# A nanobody against a Dorylaimia PDZ domain

The target is a PDZ domain-containing protein from Dorylaimia, and the sequence used may be just one domain of it.

Target sequence: MSTTETVTVRMSRSDPSTIWGFRLHGGKEFSTPLVISKVTERSLSERAGLKEGDQVVSISGRSAASMFHKEAQEAIFACGDNVELVVQRY

The site spans a loop and strand running from target Pro16 to Leu24, a helix from His69 to Ala78, and the groove between them. The binder was a 121-residue nanobody, numbered sequentially rather than by an antibody scheme.

Starting design: QVQLVESGGGLVQAGGSLRLSCAASGRTSDIVAVGWFRQAPGKEREFVAVVLSLFGNTDYAHSVKGRFTISRDNAKNTVYLQMNSLKPEDTAVYYCAVQEIGGELGKFGYWGQGTQVTVSS

Here is the predicted structure of the unmutated complex.
Amino acid sequence: MSTTETVTVRMSRSDPSTIWGFRLHGGKEFSTPLVISKVTERSLSERAGLKEGDQVVSISGRSAASMFHKEAQEAIFACGDNVELVVQRY
Amino acid sequence: QVQLVESGGGLVQAGGSLRLSCAASGRTSDIVAVGWFRQAPGKEREFVAVVLSLFGNTDYAHSVKGRFTISRDNAKNTVYLQMNSLKPEDTAVYYCAVQEIGGELGKFGYWGQGTQVTVSS
Repeated sequence: MSTTETVTVRMSRSDPSTIWGFRLHGGKEFSTPLVISKVTERSLSERAGLKEGDQVVSISGRSAASMFHKEAQEAIFACGDNVELVVQRY
Repeated sequence: QVQLVESGGGLVQAGGSLRLSCAASGRTSDIVAVGWFRQAPGKEREFVAVVLSLFGNTDYAHSVKGRFTISRDNAKNTVYLQMNSLKPEDTAVYYCAVQEIGGELGKFGYWGQGTQVTVSS
């Protein structure tokens, strides 16, 4: 049985046009967990400690367990300039 | 792939109104957000407004809040920007853009060609 680590990643940006620098994979419509599929080199996300393979547990306090992929993207947008991701890291 | 075509730009006197349209085609079901940006000569492109696909939430740049309204017509795959109380400072090329499913978060991956808005004093 693999051990997991819960990591809280907090990111801030100056305006809505700033790219966070990560991609998501999965979600409810794909019947797979929401995971970070890519973290862009030298991005806000990389600097904040987000890593490929991180499974998203919550988005600024909202559980991601049953989110659609599109719903998760909209939830991150709705956080505005300050996003908190709680992830499980294997 | 998503294609975007803007229309509705033109010349208008200060205090006037214009409505811009952004018609989307292609894989429109992949659209997460539609935004408007603008770029004046010699300036960086700036955010104007955005509307989210699933829940319809909107957001605006401070410089246009109260004067501009973004809206959507899902049946026509078209997003509108109603621009009221126009000022010379609103003169720019206006671009629509979309964030798509699977794209980099915060990045608008597809862009239109732009439409010119000129506000005379």

All structures and binding effects described here were computed, and none was measured in a laboratory. A script chose the changes, and each candidate was built from and compared with the working design, the best so far.

## The helix face and its surroundings

Per the model, Leu54Phe with Phe55Lys probably enhanced recognition of the target. Both original CDR2 residues had rested against target Glu71 and Glu74, with backbone hydrogen bonds to Glu74. Phe54 lay instead against target Phe68, Lys70 and Glu71, while Lys55 kept its hold on Glu74. Binder Asn57 also bonded to Glu74, although Phe47, Ser53 and Gly102 each gave up a contact. Lysine may suit this acidic patch, but its contribution was not isolated. Both changes were carried forward.

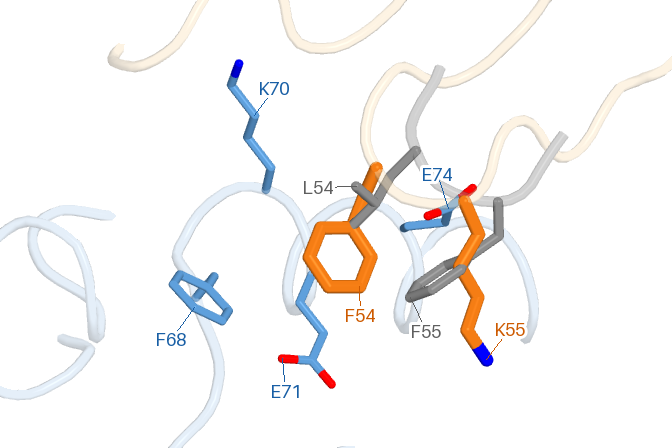
Leu54Phe and Phe55Lys beside target Phe68, Lys70, Glu71 and Glu74, with old side chains in gray, new ones in orange and target residues in blue. Here and below, any dashes link polar atoms that lie close in one sampled model; only those that persist from model to model count as bonds in the text.

Val32Ile, in CDR1, underperformed the working design in the prediction. Either side chain sat against target Gln73, so the extra carbon found no new partner, and binder Asn57 lost touch with Glu74. The added bulk may have nudged the neighboring loop. Val32 stayed.

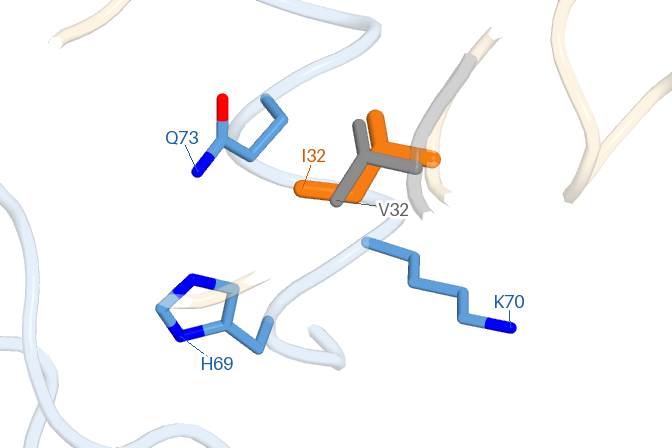
Val32Ile with target His69, Lys70 and Gln73.

Under Asp59Pro and Leu105Ala, predicted affinity fell sharply. Leu105, in CDR3, had reached into the groove against target Phe22, Leu24, Gln73 and Ile76. Alanine kept the backbone pairing with Phe22 but no longer reached Leu24 or Gln73, while Pro59 lost the aspartate's faint contact with target Phe77. An underfilled groove is a plausible cause, though proline could also have strained CDR2. The pair was dropped.

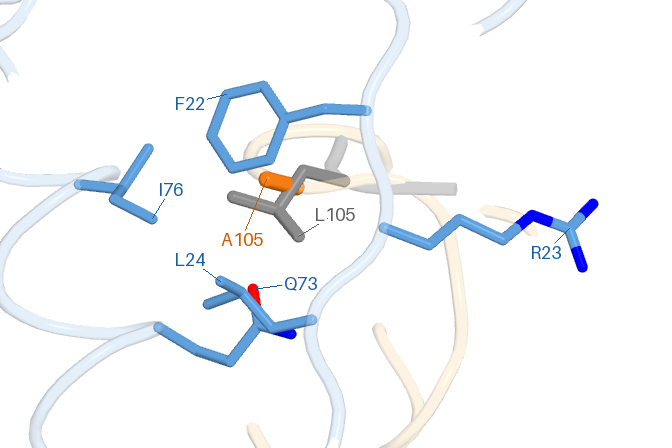
Leu105Ala with target Phe22, Arg23, Leu24, Gln73 and Ile76.

With Ile31Phe and Asp59Thr, modelled engagement was severely impaired. The backbone of Ile31 had hydrogen-bonded to target Lys70, which Phe31 only grazed. Position 59 remained marginal to target Phe77. Binder Ser53 and Leu105 gained contacts, but Asn57 let go of Glu74. The ring may have displaced CDR1, and neither change was kept.

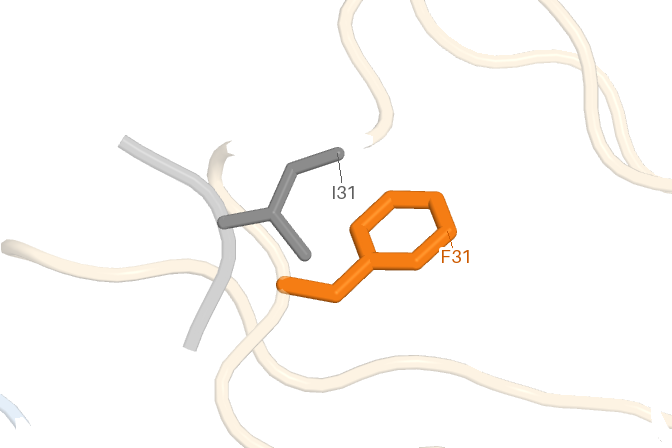
Ile31Phe, with no target residue close enough to be drawn.

The model indicated that Phe108Tyr probably improved recognition. This CDR3 position made no steady contact with the target before or after the hydroxyl was added, so the contacts do not explain the gain. Tyr108 joined the working design.

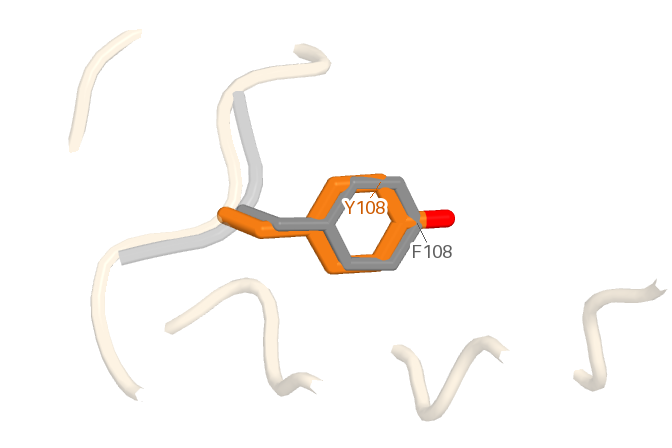
Phe108Tyr, with no target residue near enough to appear.

Ala33Leu with Leu52Ala outperformed the working design in the prediction. Ala33 had made no steady contact, whereas Leu33 reached target Phe77, and the smaller Ala52 still touched Glu74 and Phe77. The backbones of binder Ser53 and Phe54 bonded to Glu74 in place of Asn57, and Asp59 settled against Phe77. Moving bulk from CDR2 to CDR1 may have covered the aromatic ring while letting CDR2 sit more snugly on the helix. Both changes were adopted.

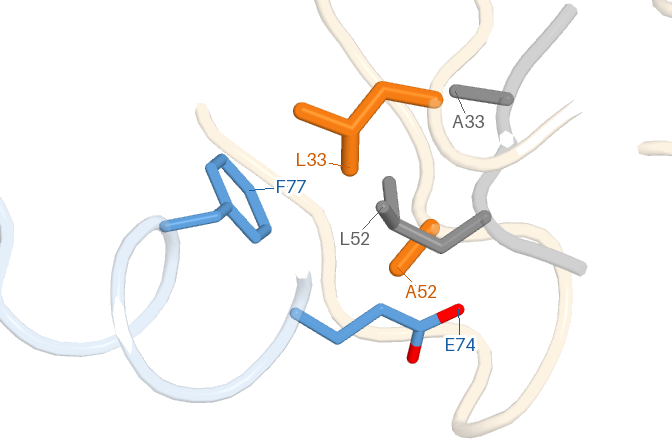
Leu52Ala and Ala33Leu with target Glu74 and Phe77.

## CDR3 and the groove

Under Gly103Lys and Leu105Gly, computed affinity dropped steeply. Gly103 had only brushed target Phe22 and Arg23, but Leu105 had paired its backbone with Trp20 and Phe22 and filled the groove beside them. The candidate could not be placed reliably on the target, so its contacts are unknown. Losing the hydrophobic side chain or putting a positive charge near Arg23 could each have contributed. It was set aside.

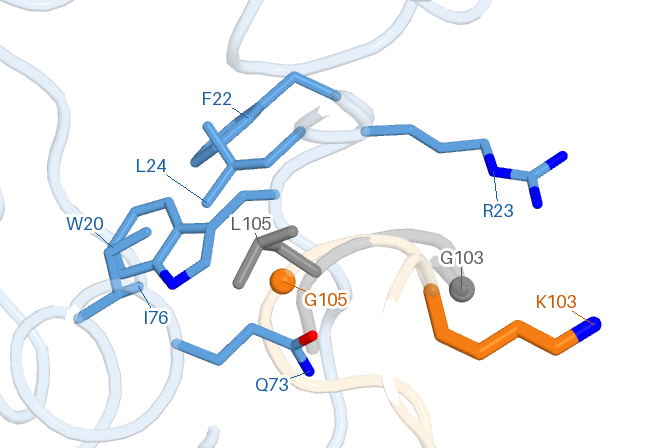
Leu105Gly and Gly103Lys with target Trp20, Phe22, Arg23, Leu24, Gln73 and Ile76.

With Glu100Lys and Leu105Val, engagement was predicted to be much weaker. Position 100 lost its backbone bond to target Gln73. Valine held on to target Phe22, Leu24 and Ile76 but lost Gln73 and Trp20, including the backbone pairing with the latter. Its shorter, branched shape may have fitted the groove poorly, although the charge reversal could have mattered too. Neither was retained.

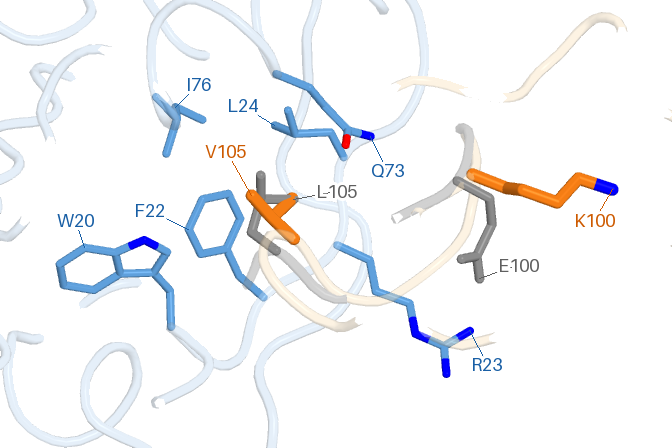
Leu105Val and Glu100Lys with target Trp20, Phe22, Leu24, Gln73 and Ile76.

Per the model, Thr58Met with Leu105His probably impaired recognition. Histidine preserved the backbone pairing and most of leucine's packing but missed target Ile76. Met58 lost the threonine's light touch on target Phe77, and the CDR2 bonds to Glu74 rearranged. A flat, polar ring may be an imperfect substitute for leucine in this largely hydrophobic pocket. The working design stood.

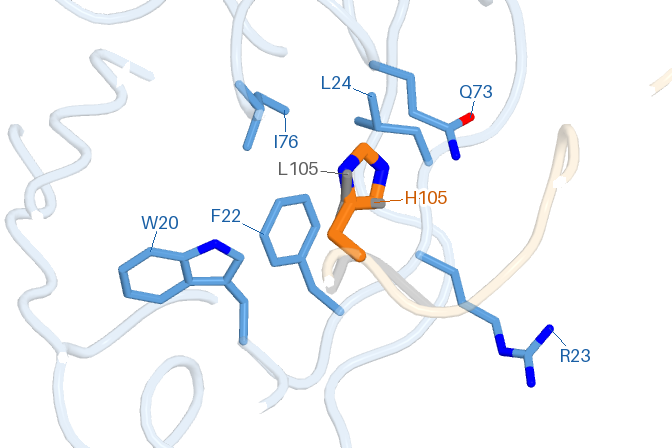
Leu105His with target Trp20, Phe22, Leu24, Gln73 and Ile76.

Gly103Tyr with Leu105Glu fell far below the working design in the prediction. Glutamate kept all of leucine's partners and added a hydrogen bond to target Gln73, while Tyr103 remained peripheral. Elsewhere, binder Ile31 and Gly102 lost their bonds to target Lys70 and Arg23, and Glu104 left Ile19. Burying a charge among hydrophobic residues is costly even when contacts look intact, and tyrosine may also have distorted the loop. Both were discarded.

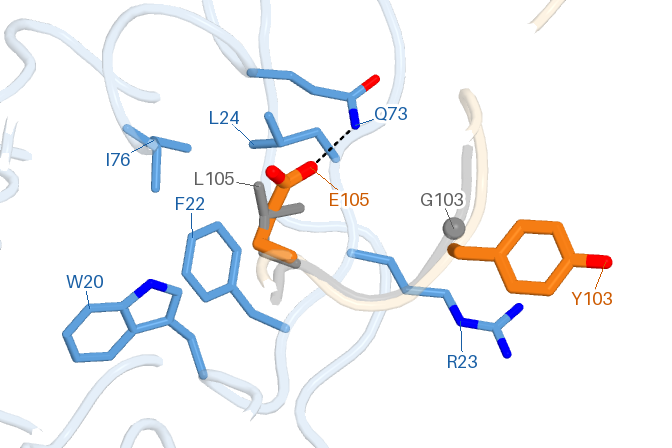
Leu105Glu and Gly103Tyr with target Trp20, Phe22, Arg23, Leu24, Gln73 and Ile76.

Under Leu105Phe and Gly106Ser, modelled affinity moved far downward. Phenylalanine retained leucine's contacts and added target Arg23. Where glycine had skimmed the target loop from Ser17 to Trp20, Ser106 bonded to Arg13 and leaned on Ile19, which binder Lys107 no longer touched. These richer contacts do not explain the loss, though crowding or the loss of glycine's flexibility might. The pair was not kept.

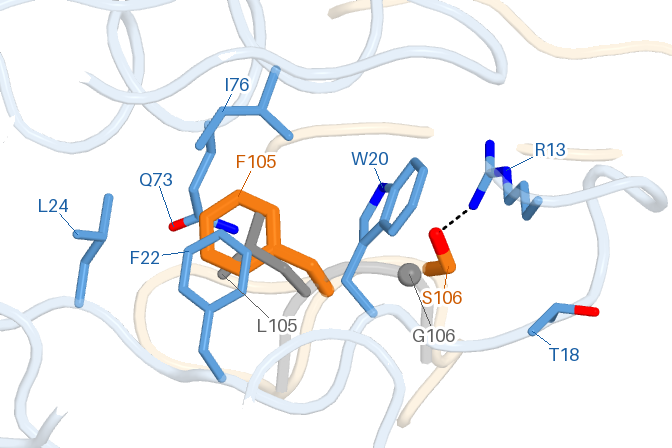
Leu105Phe and Gly106Ser with target Arg13, Thr18, Trp20, Phe22, Leu24 and Ile76.

## The CDR2 tip and the CDR3 approach

With Phe54Asn and Ile101Val, engagement was predicted to be enhanced. By then Phe54 held target Glu74 only through its backbone. Asparagine kept that bond, added a side-chain hydrogen bond and packed against the glutamate, while binder Asn57 came to rest on Phe77. Val101 covered target His69 and Lys70 as isoleucine had. The new polar contact is a plausible source of the gain, but the changes were not separated. Both were carried forward.

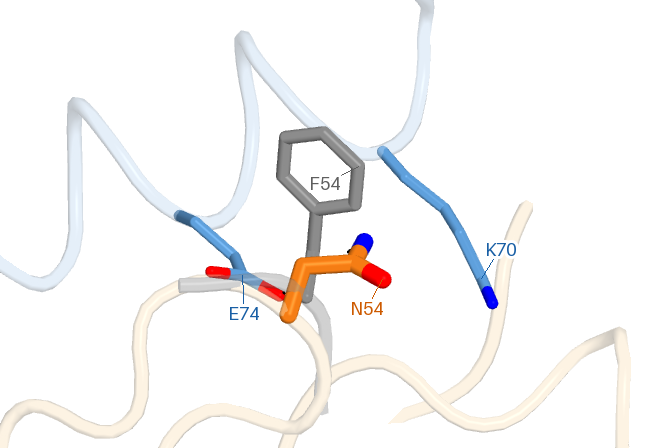
Phe54Asn with target Lys70 and Glu74.

The model suggested that Gly102Arg with Gly103Tyr probably impaired recognition severely. Position 102 lost its backbone bond to target Arg23, which both new residues merely brushed. Binder Asn54 lost its side-chain bond to Glu74, and Val101 replaced Glu100 in bonding to Gln73. The glycines may allow a turn that larger residues cannot follow, and arginine beside Arg23 risks repulsion. The glycines stayed.

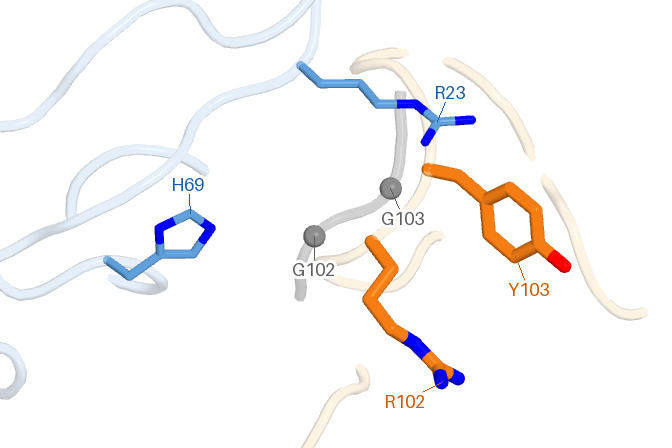
Gly102Arg and Gly103Tyr with target Arg23 and His69.

Ala52Leu with Lys55Leu greatly underperformed the working design in the prediction. Leu52 touched target Glu74 and Phe77, as alanine had. Leu55 removed a like-charge approach to target Arg62 but gave up the backbone bond to Glu74. Binder Asn54 also lost its side-chain bond, and Asn57 left Phe77. Any electrostatic relief was apparently outweighed by a poorer seating of CDR2, and the candidate was dropped.

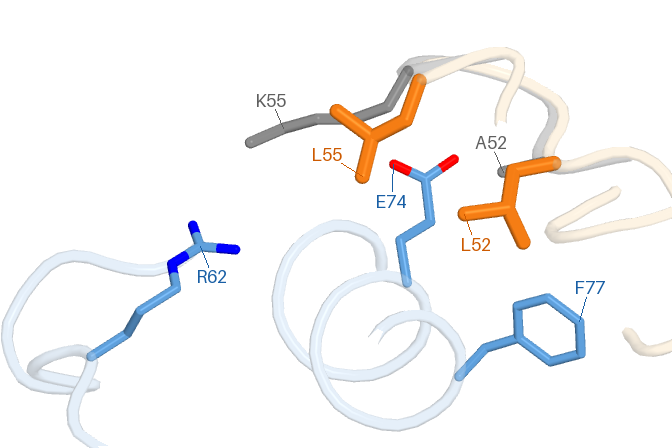
Ala52Leu and Lys55Leu with target Arg62, Glu74 and Phe77.

Under Val101Glu and Gly106Ile, predicted affinity fell a long way. Val101 had covered target His69 and Lys70, and Gly106 had lain lightly along the loop leading to Trp20. No dependable bound arrangement emerged, leaving no new contacts to compare. A charge in place of a packing group, or a branched residue next to binder Leu105, might have unsettled CDR3. Neither was adopted.

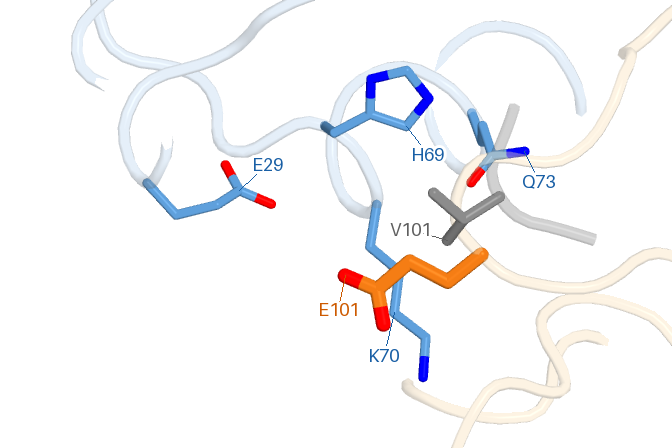
Val101Glu with target Glu29, His69, Lys70 and Gln73.

With Asn54Arg and Gly102Thr, modelled engagement was impaired. Arginine lay against target Glu71 and kept the backbone bond to Glu74, but lost asparagine's side-chain bond and formed no salt bridge in return. Thr102 lost the bond to target Arg23, and binder Glu104 slipped off Gly21. Either lost bond could have contributed, and the working design was unchanged.

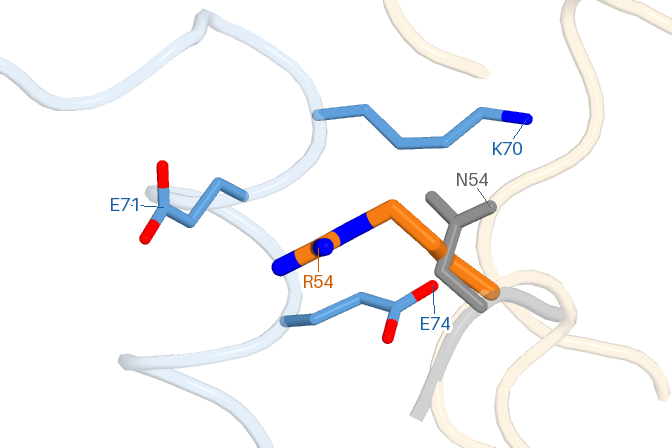
Asn54Arg with target Lys70, Glu71 and Glu74.

## Around target Phe77 and Gln73

Per the model, Ala52Leu alone probably weakened recognition greatly. Leucine touched target Phe77 but no longer Glu74. The backbones of binder Asn54 and Lys55 both lost their bonds to Glu74, and Asn57 left Phe77. This single change suggests that, with Leu33 present, bulk at position 52 pushes CDR2 out of place on the helix. It could also account for the loss seen alongside Lys55Leu. Ala52 stayed.

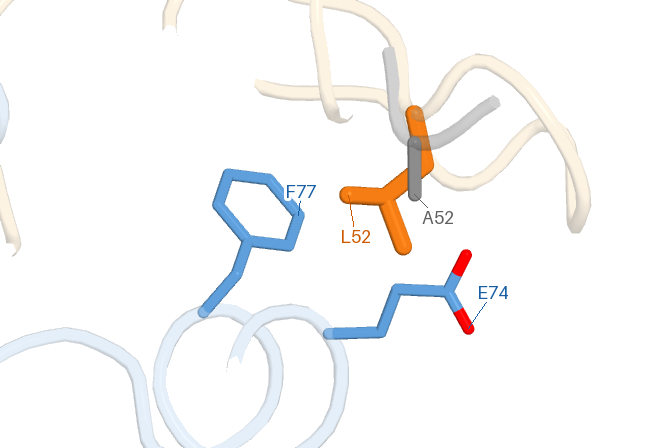
Ala52Leu with target Glu74 and Phe77.

Leu33Asn underperformed the working design in the prediction. Asparagine still reached target Phe77, and binder Gly102 gained a backbone bond to Gln73. Because the two side chains are similar in size, the loss suggests that the aromatic ring prefers a hydrophobic neighbor to a polar amide. Leu33 was kept.

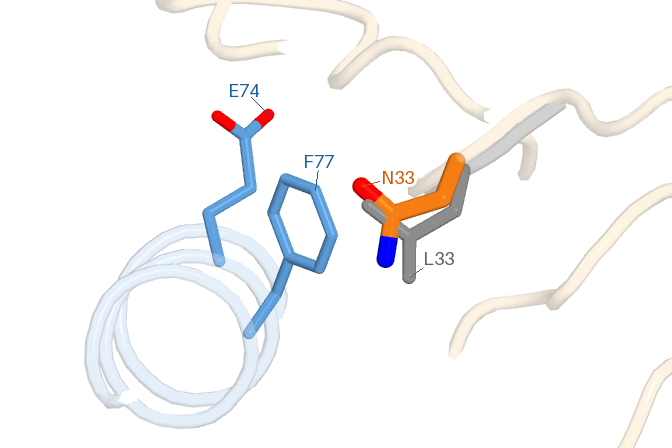
Leu33Asn with target Glu74 and Phe77.

Under Glu100His, computed affinity stayed about the same. Both residues bonded to target Gln73 through the backbone, which probably explains why the side chain mattered little here. Glu100 remained.

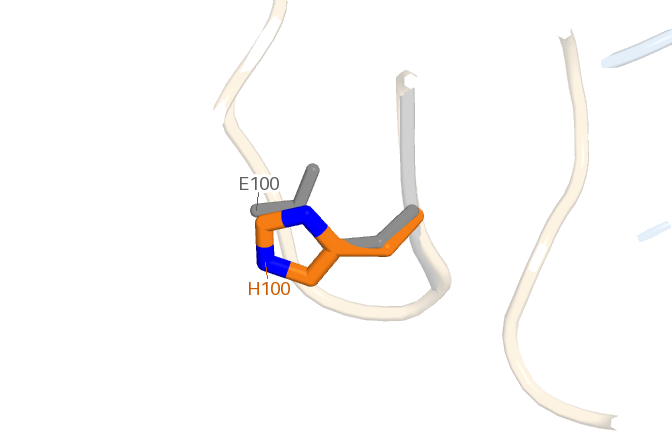
Glu100His, with no target residue close enough to be drawn.

## The interface as a whole

The best design overall carried Ala33Leu, Leu52Ala, Leu54Asn, Phe55Lys, Ile101Val and Phe108Tyr. It was predicted to bind far better than the start, and its interface was modelled with confidence.

Final design: QVQLVESGGGLVQAGGSLRLSCAASGRTSDIVLVGWFRQAPGKEREFVAVVASNKGNTDYAHSVKGRFTISRDNAKNTVYLQMNSLKPEDTAVYYCAVQEVGGELGKYGYWGQGTQVTVSS

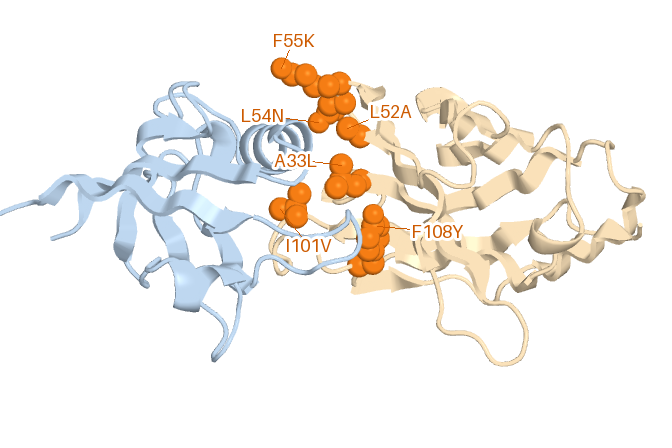
The whole final complex, with the target in pale blue, the binder in pale orange and the side chains that differ from the start as orange spheres.

In the groove, the predictions favor leucine at binder position 105, pairing its backbone with target Trp20 and Phe22 and packing against those residues, Leu24, Gln73 and Ile76. Every smaller, aromatic or charged replacement fared worse, although each came with a second change. With the same caveat, they favor glycines at binder positions 102, 103 and 106. Nearby, binder Glu104 bonded to target Thr40 and joined Lys107 against Ile19.

On the helix, they favor a hydrophobic residue at binder position 33 against target Phe77, together with a small one at 52. That pairing appears to let the backbone of binder residues 53 to 55 engage target Glu74, helped by a short hydrogen-bonding side chain such as Asn54. Valine at binder positions 32 and 101 covered the target's His69, Lys70 and Gln73, while the backbones of Ser29 and Ile31 held Lys70. Position 100 tolerated histidine, and tyrosine was preferred at 108 for reasons the contacts did not reveal.

The predictions argue against added bulk at binder positions 32 and 52, a polar residue at 33, an empty or charged groove, and side chains on the CDR3 glycines near the target. Extra contacts did not reliably help, and the favored designs kept both the CDR3 strand pairing and the CDR2 hold on target Glu74.